# Substitutions in a minibinder against a RelE/ParE family toxin

The target was a type II toxin-antitoxin system RelE/ParE family toxin from Rhizobium rhizogenes.

Target sequence: MERHIGTHARRSIAPRRGGEQLGSCSNNAAFPYRAYRADLEKIVGYIAQNNLTAALAMWDEIEAQVERLRDFPHSGRIGRLPGTRELVVTRTSFLVVYRVEDNIELIRVLHGAQQWPPVDSE

Starting binder sequence: MSKKEKKPYELFQDLERKQRELFELLSRNRRLFPSDTDFLHTTSRIFKMYRSEFRKKIRKVAKE

Folding the sequences together gives this model.
């Protein structure tokens, strides 16, 4: 069952122990591109509620441009988050945050106006 | 009353589920791929095929 409904305001988030040890090697390796795919599915699913044709086209366009990173890993601009790059997905309002290491690591899909990196209240 | 067949959005949800399930299966077998980049390429091609077939199905439904 899809959780398209606004989440409970108090859904207890799993404890984020060691939250600042993110990005150490292999910690996201269990499911490659997990956050990227979750972002993409949320975006496309939202569009699909009103326009299936547009949602499918968006899905195809994002993945097609992301696949080109296989051959052109540095084609995205230097990202706002240090160590990352941002692929502006042409013909859309979205961008893909990724990192180039031995392989391409897809991190997130963001709307171009979305605040990034997240600004923590310090 | 209208026929009880799946609506286009419900078919889209089925497509999403099929892709997610296949992605998870392929991810559990990630070592069968030469690299994360090859994994991305392979999965993207398969999912594009799923969406292409889904698009054909939706066109047939919409023309009625």
């Amino acid at each position: 069952m899809e959780r398209h409904i606004g989440t409970h305001a108090r859904r207890s988030i799993a404890p984020r122990r060691g939250g600042e040890q993110l990005g150490s090697c292999s910690n996201n390796a269990a499911f490659p591109y997990r956050a990227y795919r979750a972002d993409l599915e949320k975006i496309v699913g939202y569009i699909a509620q009103n326009n299936l044709t547009a949602a499918l086209a968006m899905w195809d366009e994002i993945e097609a441009q992301v696949e080109r990173l296989r051959d052109f890993p540095h084609s995205g601009r230097i990202g706002r988050l240090p160590g990352t790059r941002e692929l502006v997905v042409t013909r859309t309002s979205f961008l893909v945050v990724y990192r180039v290491e031995d392989n391409i690591e897809l991190i997130r899909v963001l709307h171009g106006a979305q605040q990034w990196p997240p600004v923590d209240s310090e | 009353m209208s026929k009880k067949e799946k609506k286009p959005y419900e078919l889209f949800q089925d497509l999403e589920r099929k892709q997610r399930e296949l992605f998870e299966l392929l991810s559990r077998n990630r070592r069968l791929f030469p690299s994360d980049t090859d994994f991305l390429h392979t999965t993207s091609r398969i999912f594009k095929m799923y969406r292409s077939e889904f698009r054909k199905k939706i066109r047939k439904v919409a023309k009625e």

All structures and binding effects here were computed, and only experiments could confirm them.

(1) The first variant changed R to M at position 45 and I to F at position 58, both in the binder's second helix, where neither residue had a steady target contact. The pair was predicted to impair binding greatly, and no reliable complex was obtained. The original contacts did not explain this, and the starting design was kept.

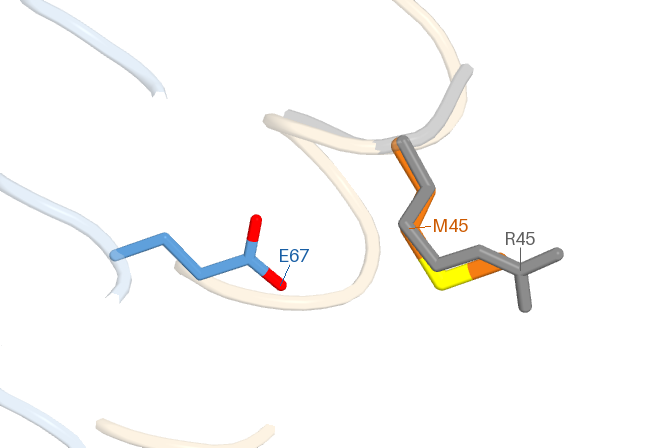
R to M at position 45 near target E67, overlaid on the earlier pose, with the old side chain gray, the new one orange and target residues blue. In every panel, a dashed line is a polar contact in that particular model; the discussion ignores those that don't recur across predictions.

(2) In the first helix, Y was changed to T at position 9 and R to N at position 20. Y9 had rested on target A48 and Q49, and R20 had formed a salt bridge with target E41. The variant was inferior by the score and was dropped. The binder shifted, with T9 against target G45 and Q49, and N20 touching target R34 and hydrogen-bonding to R37. These contacts probably did not make up for the lost ring and charge pair.

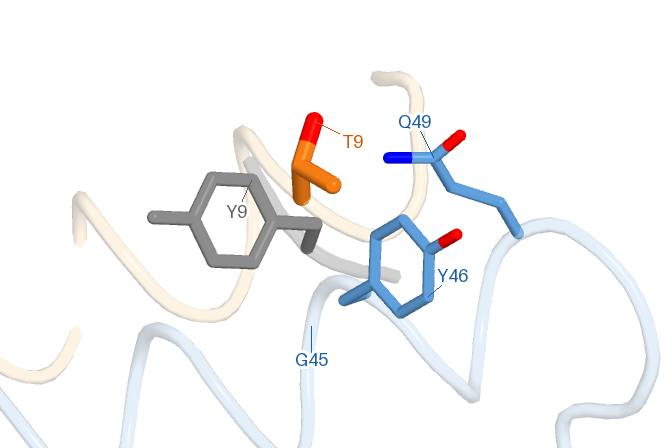
Y to T at position 9 with target G45, Y46 and Q49, the old binder overlaid on the new pose.

(3) The substitutions were P to A at position 8, F to E at position 23 and F to I at position 47. P8 had grazed target L52, while F23 and F47, one from each helix, had lain against target R37. Predicted binding was severely impaired, and the binder had no dependable placement. Removing both rings from the long arginine side chain was a plausible cause.

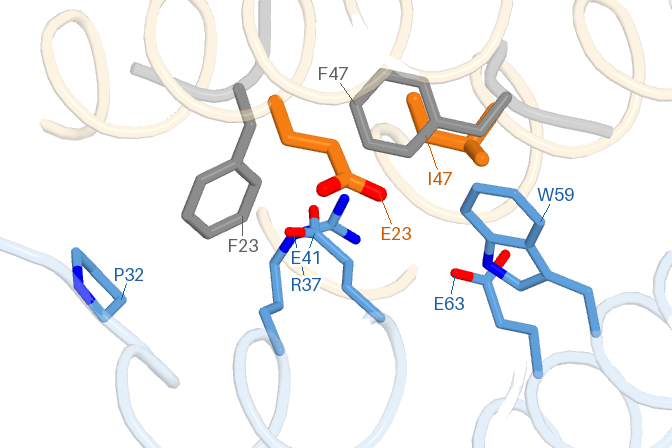
F to E at position 23 and F to I at position 47, overlaid on the earlier pose near target R37, E41 and W59.

(4) This variant changed F to Q at position 12 and E to W at position 16, in the first helix. F12 had contacted target V44, A48, L52, L56 and W59, and E16 had touched W59. The result was far inferior by the score, with no well-defined complex. A polar amide probably suited that hydrophobic patch poorly, although the bulky tryptophan may also have interfered.

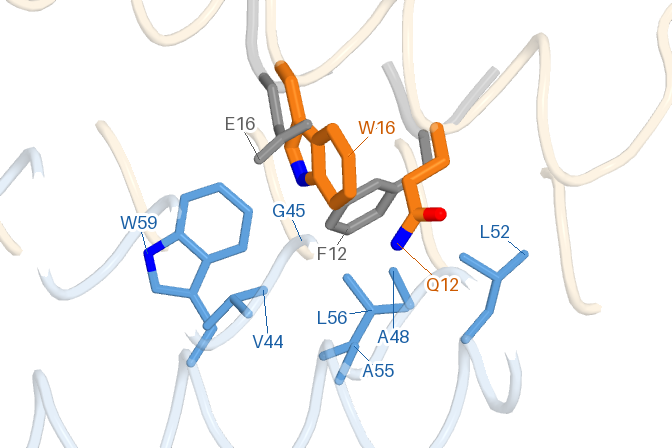
F to Q at position 12 and E to W at position 16, overlaid on the earlier pose near target V44, A48, L52 and W59.

(5) The substitutions were P to K at position 8, L to Q at position 40 and R to M at position 45. P8 had grazed target L52, L40 in the second helix had packed against target Y33 and L106, and R45 had no stable partner. Together they were predicted to improve binding greatly, and all three were carried forward in the best design so far.

Q40 kept the leucine's packing and added hydrogen bonds to the backbone of target I104 and L106, plus a backbone hydrogen bond with Y33. K8 and M45 gained no contacts. Elsewhere, binder T43 reached target Y33 and binder R55 bonded to the backbone of target L56, while binder F12 left target W59 and binder H41 lost its hydrogen bond to target R70. Glutamine was the likeliest contributor, since its amide can both donate and accept hydrogen bonds along a strand, but it was not tested alone.

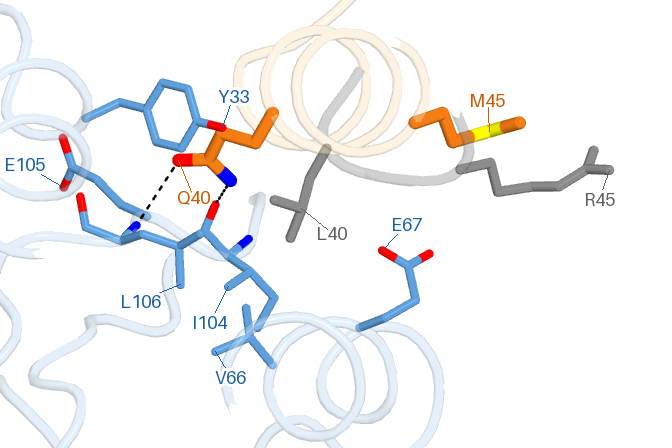
L to Q at position 40 and R to M at position 45, with target Y33, E67, I104 and L106.

(6) Next came S to A at position 27, T to V at position 43 and I to F at position 58. S27, in the first helix, had brushed target F31 and R34. In the second helix, T43 had touched target Y33, and I58 now lay against target L52. A large impairment of binding was predicted, and the complex was uncertain. The loss of two hydroxyl groups could not be separated from the added bulk at position 58.

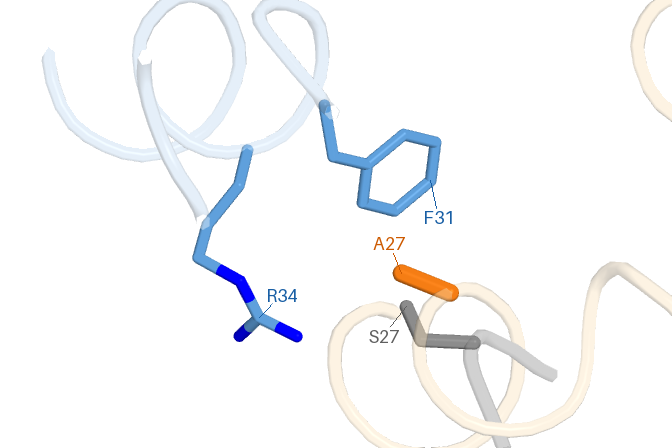
S to A at position 27, overlaid on the earlier pose near target F31 and R34.

(7) This variant changed F to Y at positions 12 and 39 and T to G at position 43. F12 had packed against target V44, G45, A48 and L52, F39 against target F31 and Y33, and T43 against Y33. By the score it was far inferior, and no trustworthy arrangement emerged. The added hydroxyls may have been buried without partners, or glycine may have loosened the second helix.

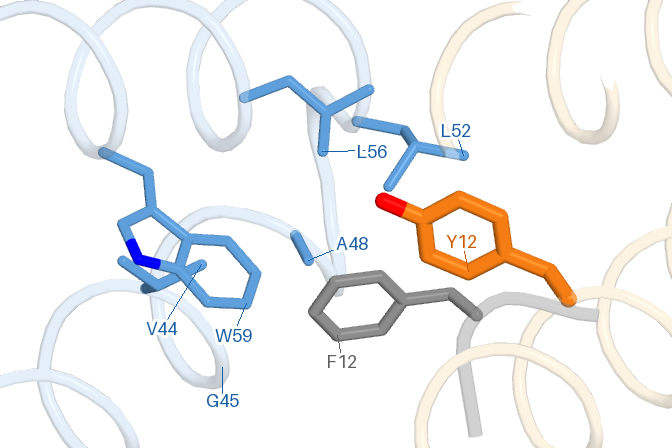
F to Y at position 12, overlaid on the earlier pose near target V44, G45, A48 and L52.

(8) S to A at position 27 and T to V at position 43 were tried again, now as a pair. The old residues had lightly touched target F31 and R34 and packed against target Y33, respectively. The pair was predicted to impair binding sharply, with the binder's position unresolved. The substitution at position 58 was therefore not needed for a loss like that of variant 6, although these modest contacts did not account for its size.

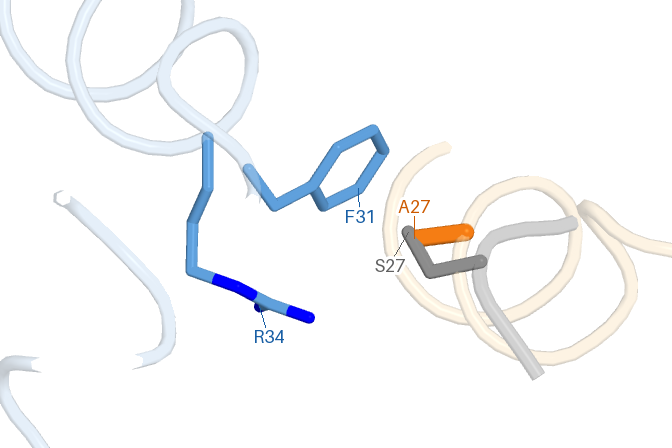
S to A at position 27, overlaid on the earlier pose beside target F31 and R34.

(9) The substitutions were K to F at position 8, F to M at position 12 and F to Q at position 47. K8 had grazed target L52, F12 had covered the target patch around V44 and A48, and F47 had lain on target R37. The score placed this variant far below the best design so far, and no reliable complex formed. Flexible side chains may have been poor replacements for the two flat rings.

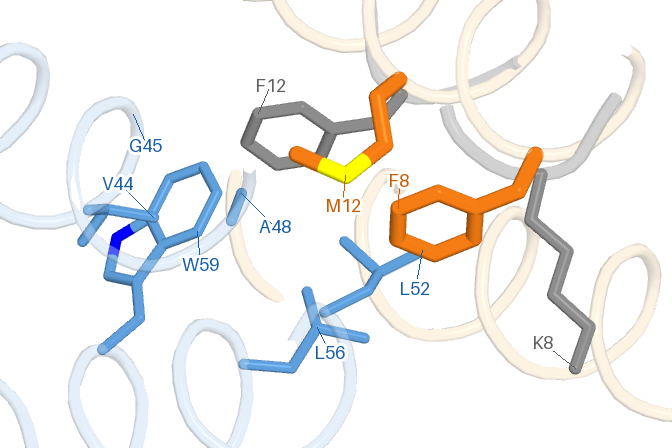
F to M at position 12 and K to F at position 8, overlaid on the earlier pose near target V44, A48 and L52.

(10) In the second helix, F was changed to H at position 39, F to W at position 54 and R to E at position 55. F39 had contacted target F31 and Y33, and F54 target L52 and L56. R55 had paired with target D60, touched L56 and bonded to its backbone. Binding was predicted to be greatly impaired, with no settled placement. The charge reversal beside D60 was a likely cause, though either ring replacement could have contributed.

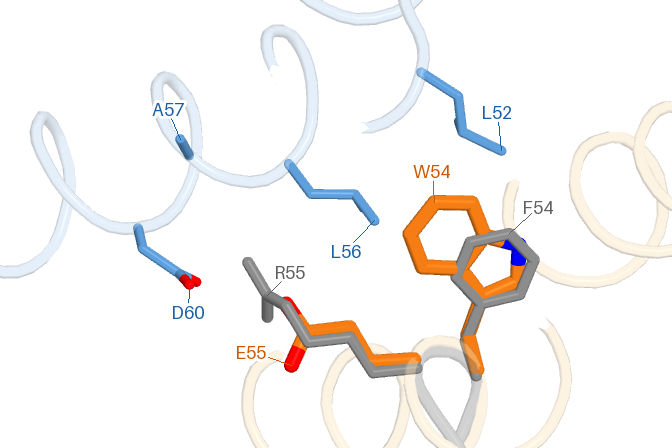
R to E at position 55 and F to W at position 54, overlaid on the earlier pose near target L52, L56 and D60.

(11) This variant changed E to V at position 16 and I to T at position 46. E16 had sat near the like-charged target E41, and I46, in the second helix, had no lasting contact. Predicted binding was essentially unchanged, and neither substitution was kept. V16 packed against E41, while T46 made no steady contact. Binder F12 regained target W59, but binder R55 lost its bond to the backbone of target L56, so small gains and losses may have cancelled.

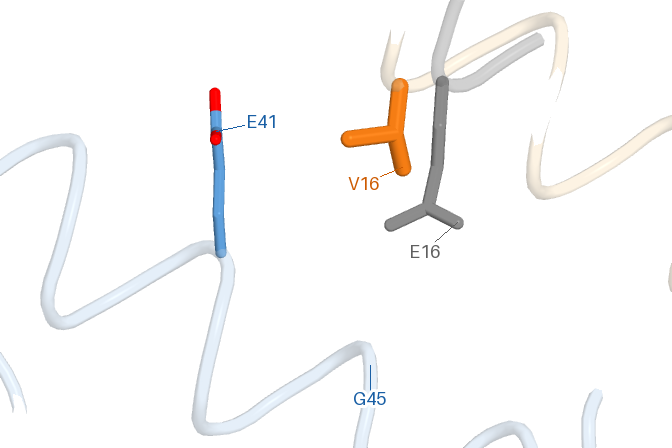
E to V at position 16, with target E41 and G45.

(12) The substitutions were D to N at position 36 and I to F at position 58, toward opposite ends of the second helix. D36 had been close to the negative charge of target E105, and I58 had touched target L52. The variant was far inferior by the score and gave no dependable complex. Removing a repulsion would ordinarily help, so the larger residue at position 58 was the more likely cause.

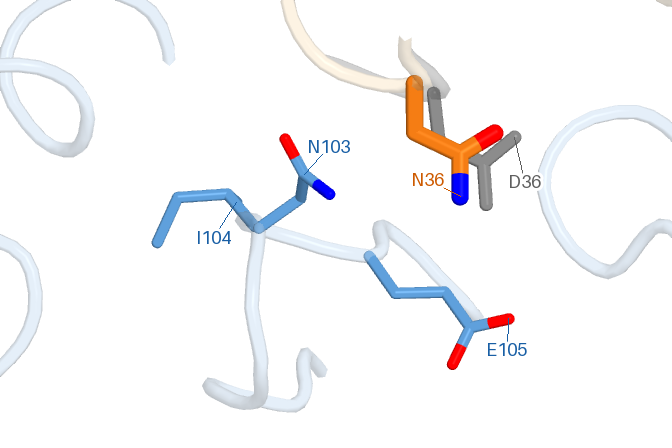
D to N at position 36, overlaid on the earlier pose near target N103, I104 and E105.

(13) D to N at position 36 was next combined with D to E at position 38. D36 had been near target E105, and D38 had no regular partner. This pair was predicted to improve binding, and both substitutions entered the best design so far.

N36 lightly touched target F31, N103, I104 and E105, and E38 formed a salt bridge with target R70. Binder R30 gained contact with target F31, whereas binder R55 lost its bond to the backbone of target L56 and binder I58 eased away from target L52. The neutral amide probably relieved repulsion, and the longer acid probably reached an arginine that aspartate could not. Their separate shares were unknown.

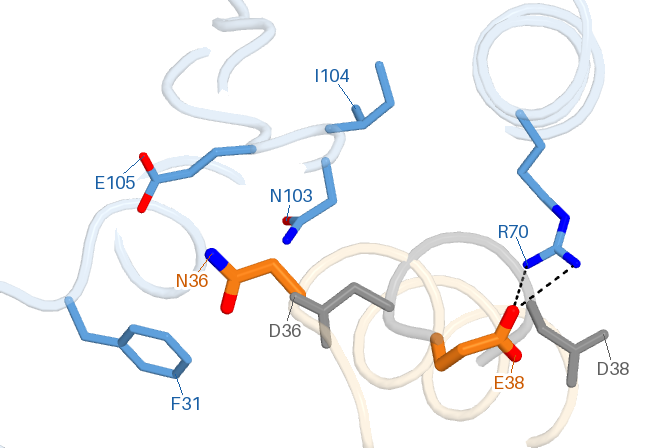
D to N at position 36 and D to E at position 38, with target F31, R70, N103 and E105.

(14) This variant changed K to E at position 7, M to A at position 49 and I to F at position 58. K7 in the first helix and M49 in the second had no steady target contacts, and I58 had only grazed target L52. A large impairment of binding was predicted. F58 packed against L52, and the other two still had no partners, so the contacts did not explain the loss.

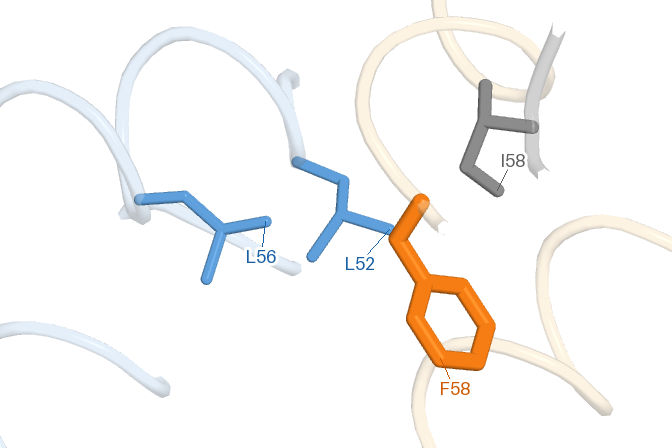
I to F at position 58, with target L52 and L56.

(15) The substitutions were E to V at position 16, T to V at position 43 and I to F at position 58. The old residues had lain near target E41, against Y33 and just within reach of L52, respectively. The variant was inferior by the score and was set aside. V16 touched target E41 and W59, V43 touched Y33 and R37, and F58 touched L52. Binder F12 and R55 also gained contacts, but binder R30 and F39 both left target F31. Packing at one end of the interface may have come at the expense of the other.

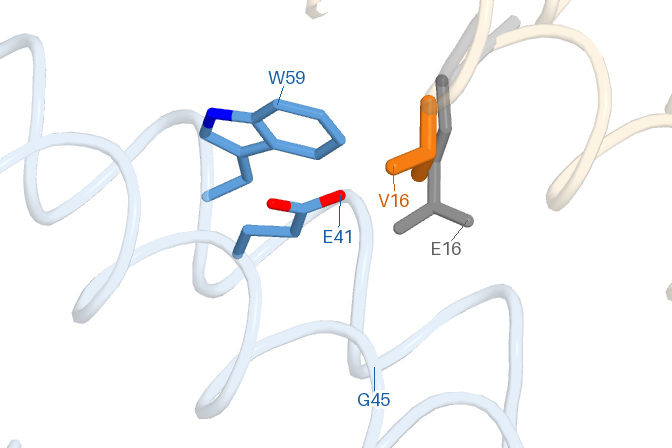
E to V at position 16, with target E41, G45 and W59.

(16) Here K was changed to N at position 18, R to K at position 55 and I to F at position 58. K18, in the first helix, had no steady partner. R55 had touched target L56 and paired with D60, and I58 had skimmed target L52. Predicted binding was heavily impaired, leaving the complex ill-defined. Lysine preserved the charge but perhaps not arginine's geometry, and F58 had so far appeared only in inferior variants.

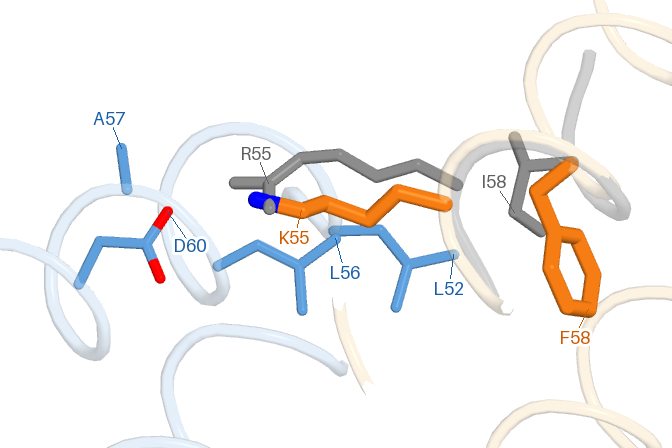
R to K at position 55 and I to F at position 58, overlaid on the earlier pose near target L52, L56 and D60.

(17) The substitutions were F to L at position 23, N to H at position 36 and F to Y at position 47. F23 had packed against target Y33, R34 and R37, N36 had brushed target F31 and residues 103 to 105, and F47 had lain on R37. The score rated this variant far inferior. The binder moved, with L23 retaining only R37, H36 losing its contacts, and Y47 touching target P32 and R37. Binder Q40, T43 and S44 found new contacts at target F31 and A29, but the first helix lost packing against target F31, E41 and W59. The original rings may have helped hold the helices in register.

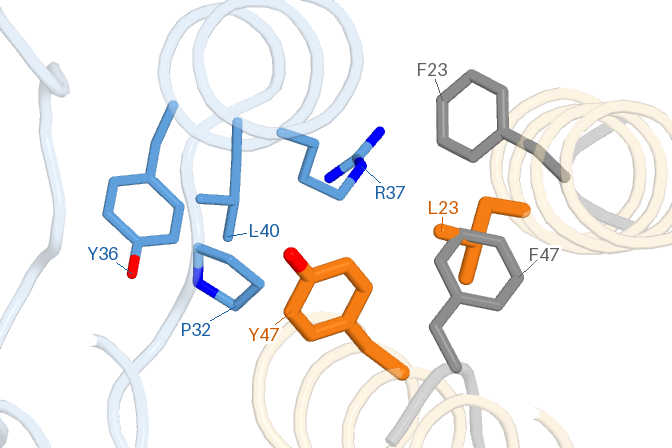
F to L at position 23 and F to Y at position 47 with target P32, Y36, R37 and L40, the old binder overlaid on the new pose.

(18) This variant changed Y to N at position 9, R to D at position 31 and Q to L at position 40. Y9 had rested on target A48 and Q49, and R31, in the first helix, had no steady contact. Q40 had touched target Y33 and L106 and bonded to the backbone of I104 and L106. The three were predicted to impair binding greatly, and no credible complex resulted. Leucine's side chain cannot form those hydrogen bonds, which fitted the reading of variant 5, but losing Y9 may also have mattered.

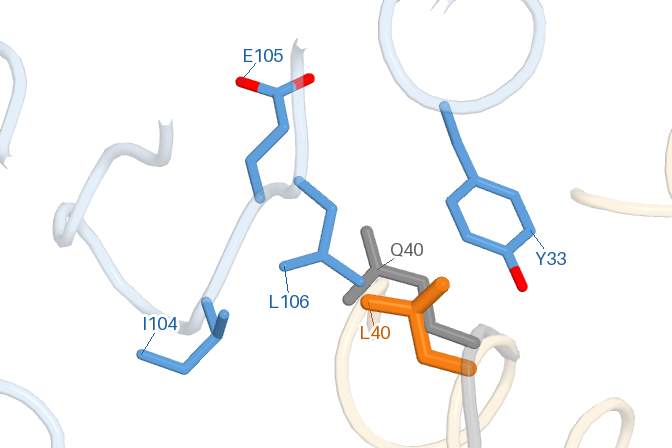
Q to L at position 40, overlaid on the earlier pose near target Y33, I104 and L106.

(19) The substitutions were R to K at position 20, F to R at position 47 and I to V at position 58. R20 had formed a salt bridge with target E41, F47 had packed against target R37, and I58 had grazed target L52. The variant was far inferior by the score, with no reliable placement. Replacing a ring with a positive charge beside R37 was a plausible cause, although the other substitutions were not excluded.

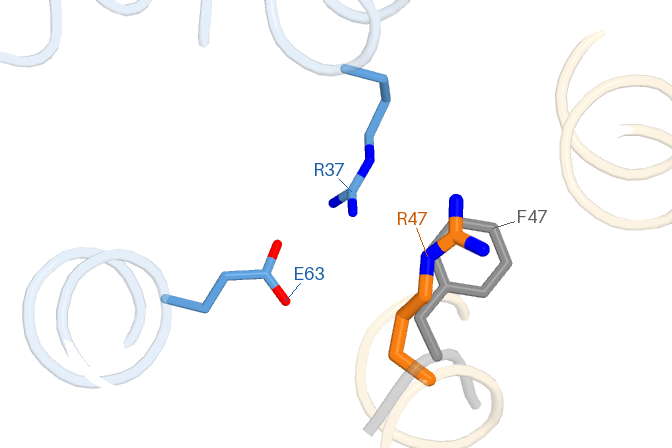
F to R at position 47, overlaid on the earlier pose near target R37 and E63.

The best design overall was variant 13, which carried P to K at position 8, D to N at position 36, D to E at position 38, L to Q at position 40 and R to M at position 45. It was far superior to the starting design by the score, and its interface was predicted with confidence.

Final binder sequence: MSKKEKKKYELFQDLERKQRELFELLSRNRRLFPSNTEFQHTTSMIFKMYRSEFRKKIRKVAKE

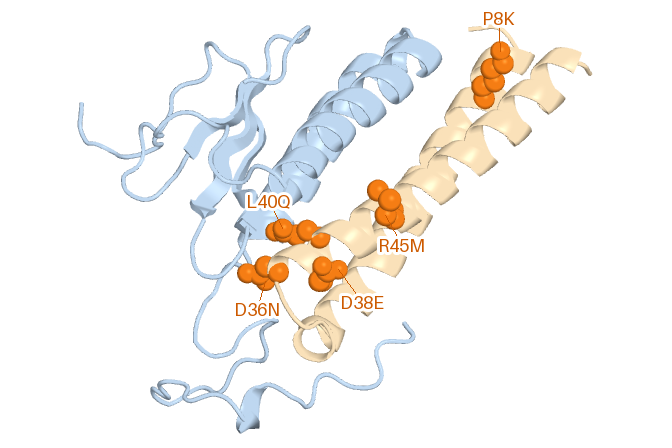
The whole final complex, with the target pale blue, the binder pale orange and the side chains that differ from the start as orange spheres.

For this target, the predictions favored aromatic packing along both binder helices. Binder Y9 lay on target A48 and Q49, and phenylalanines covered the target's V44 and A48 patch (binder position 12), R37 (23 and 47), F31 and Y33 (39), and L52 and L56 (54). They also favored polar groups matched to particular partners: glutamine at binder position 40 for the backbone of target I104 and L106, a neutral amide at 36 near target E105, and glutamate at 38 for target R70. Binder arginines 20, 51 and 55 complemented target E41, D60 and E63, while binder H41 and S44 hydrogen-bonded to target E67 and E63.

The predictions disfavored variants that replaced those rings, even with similar residues, or that put a like charge beside target R37 or D60. Every variant that replaced binder T43 or I58 was also inferior, even when it added contacts. Because substitutions were always made in groups, these preferences were inferences from combinations and were not established for single positions.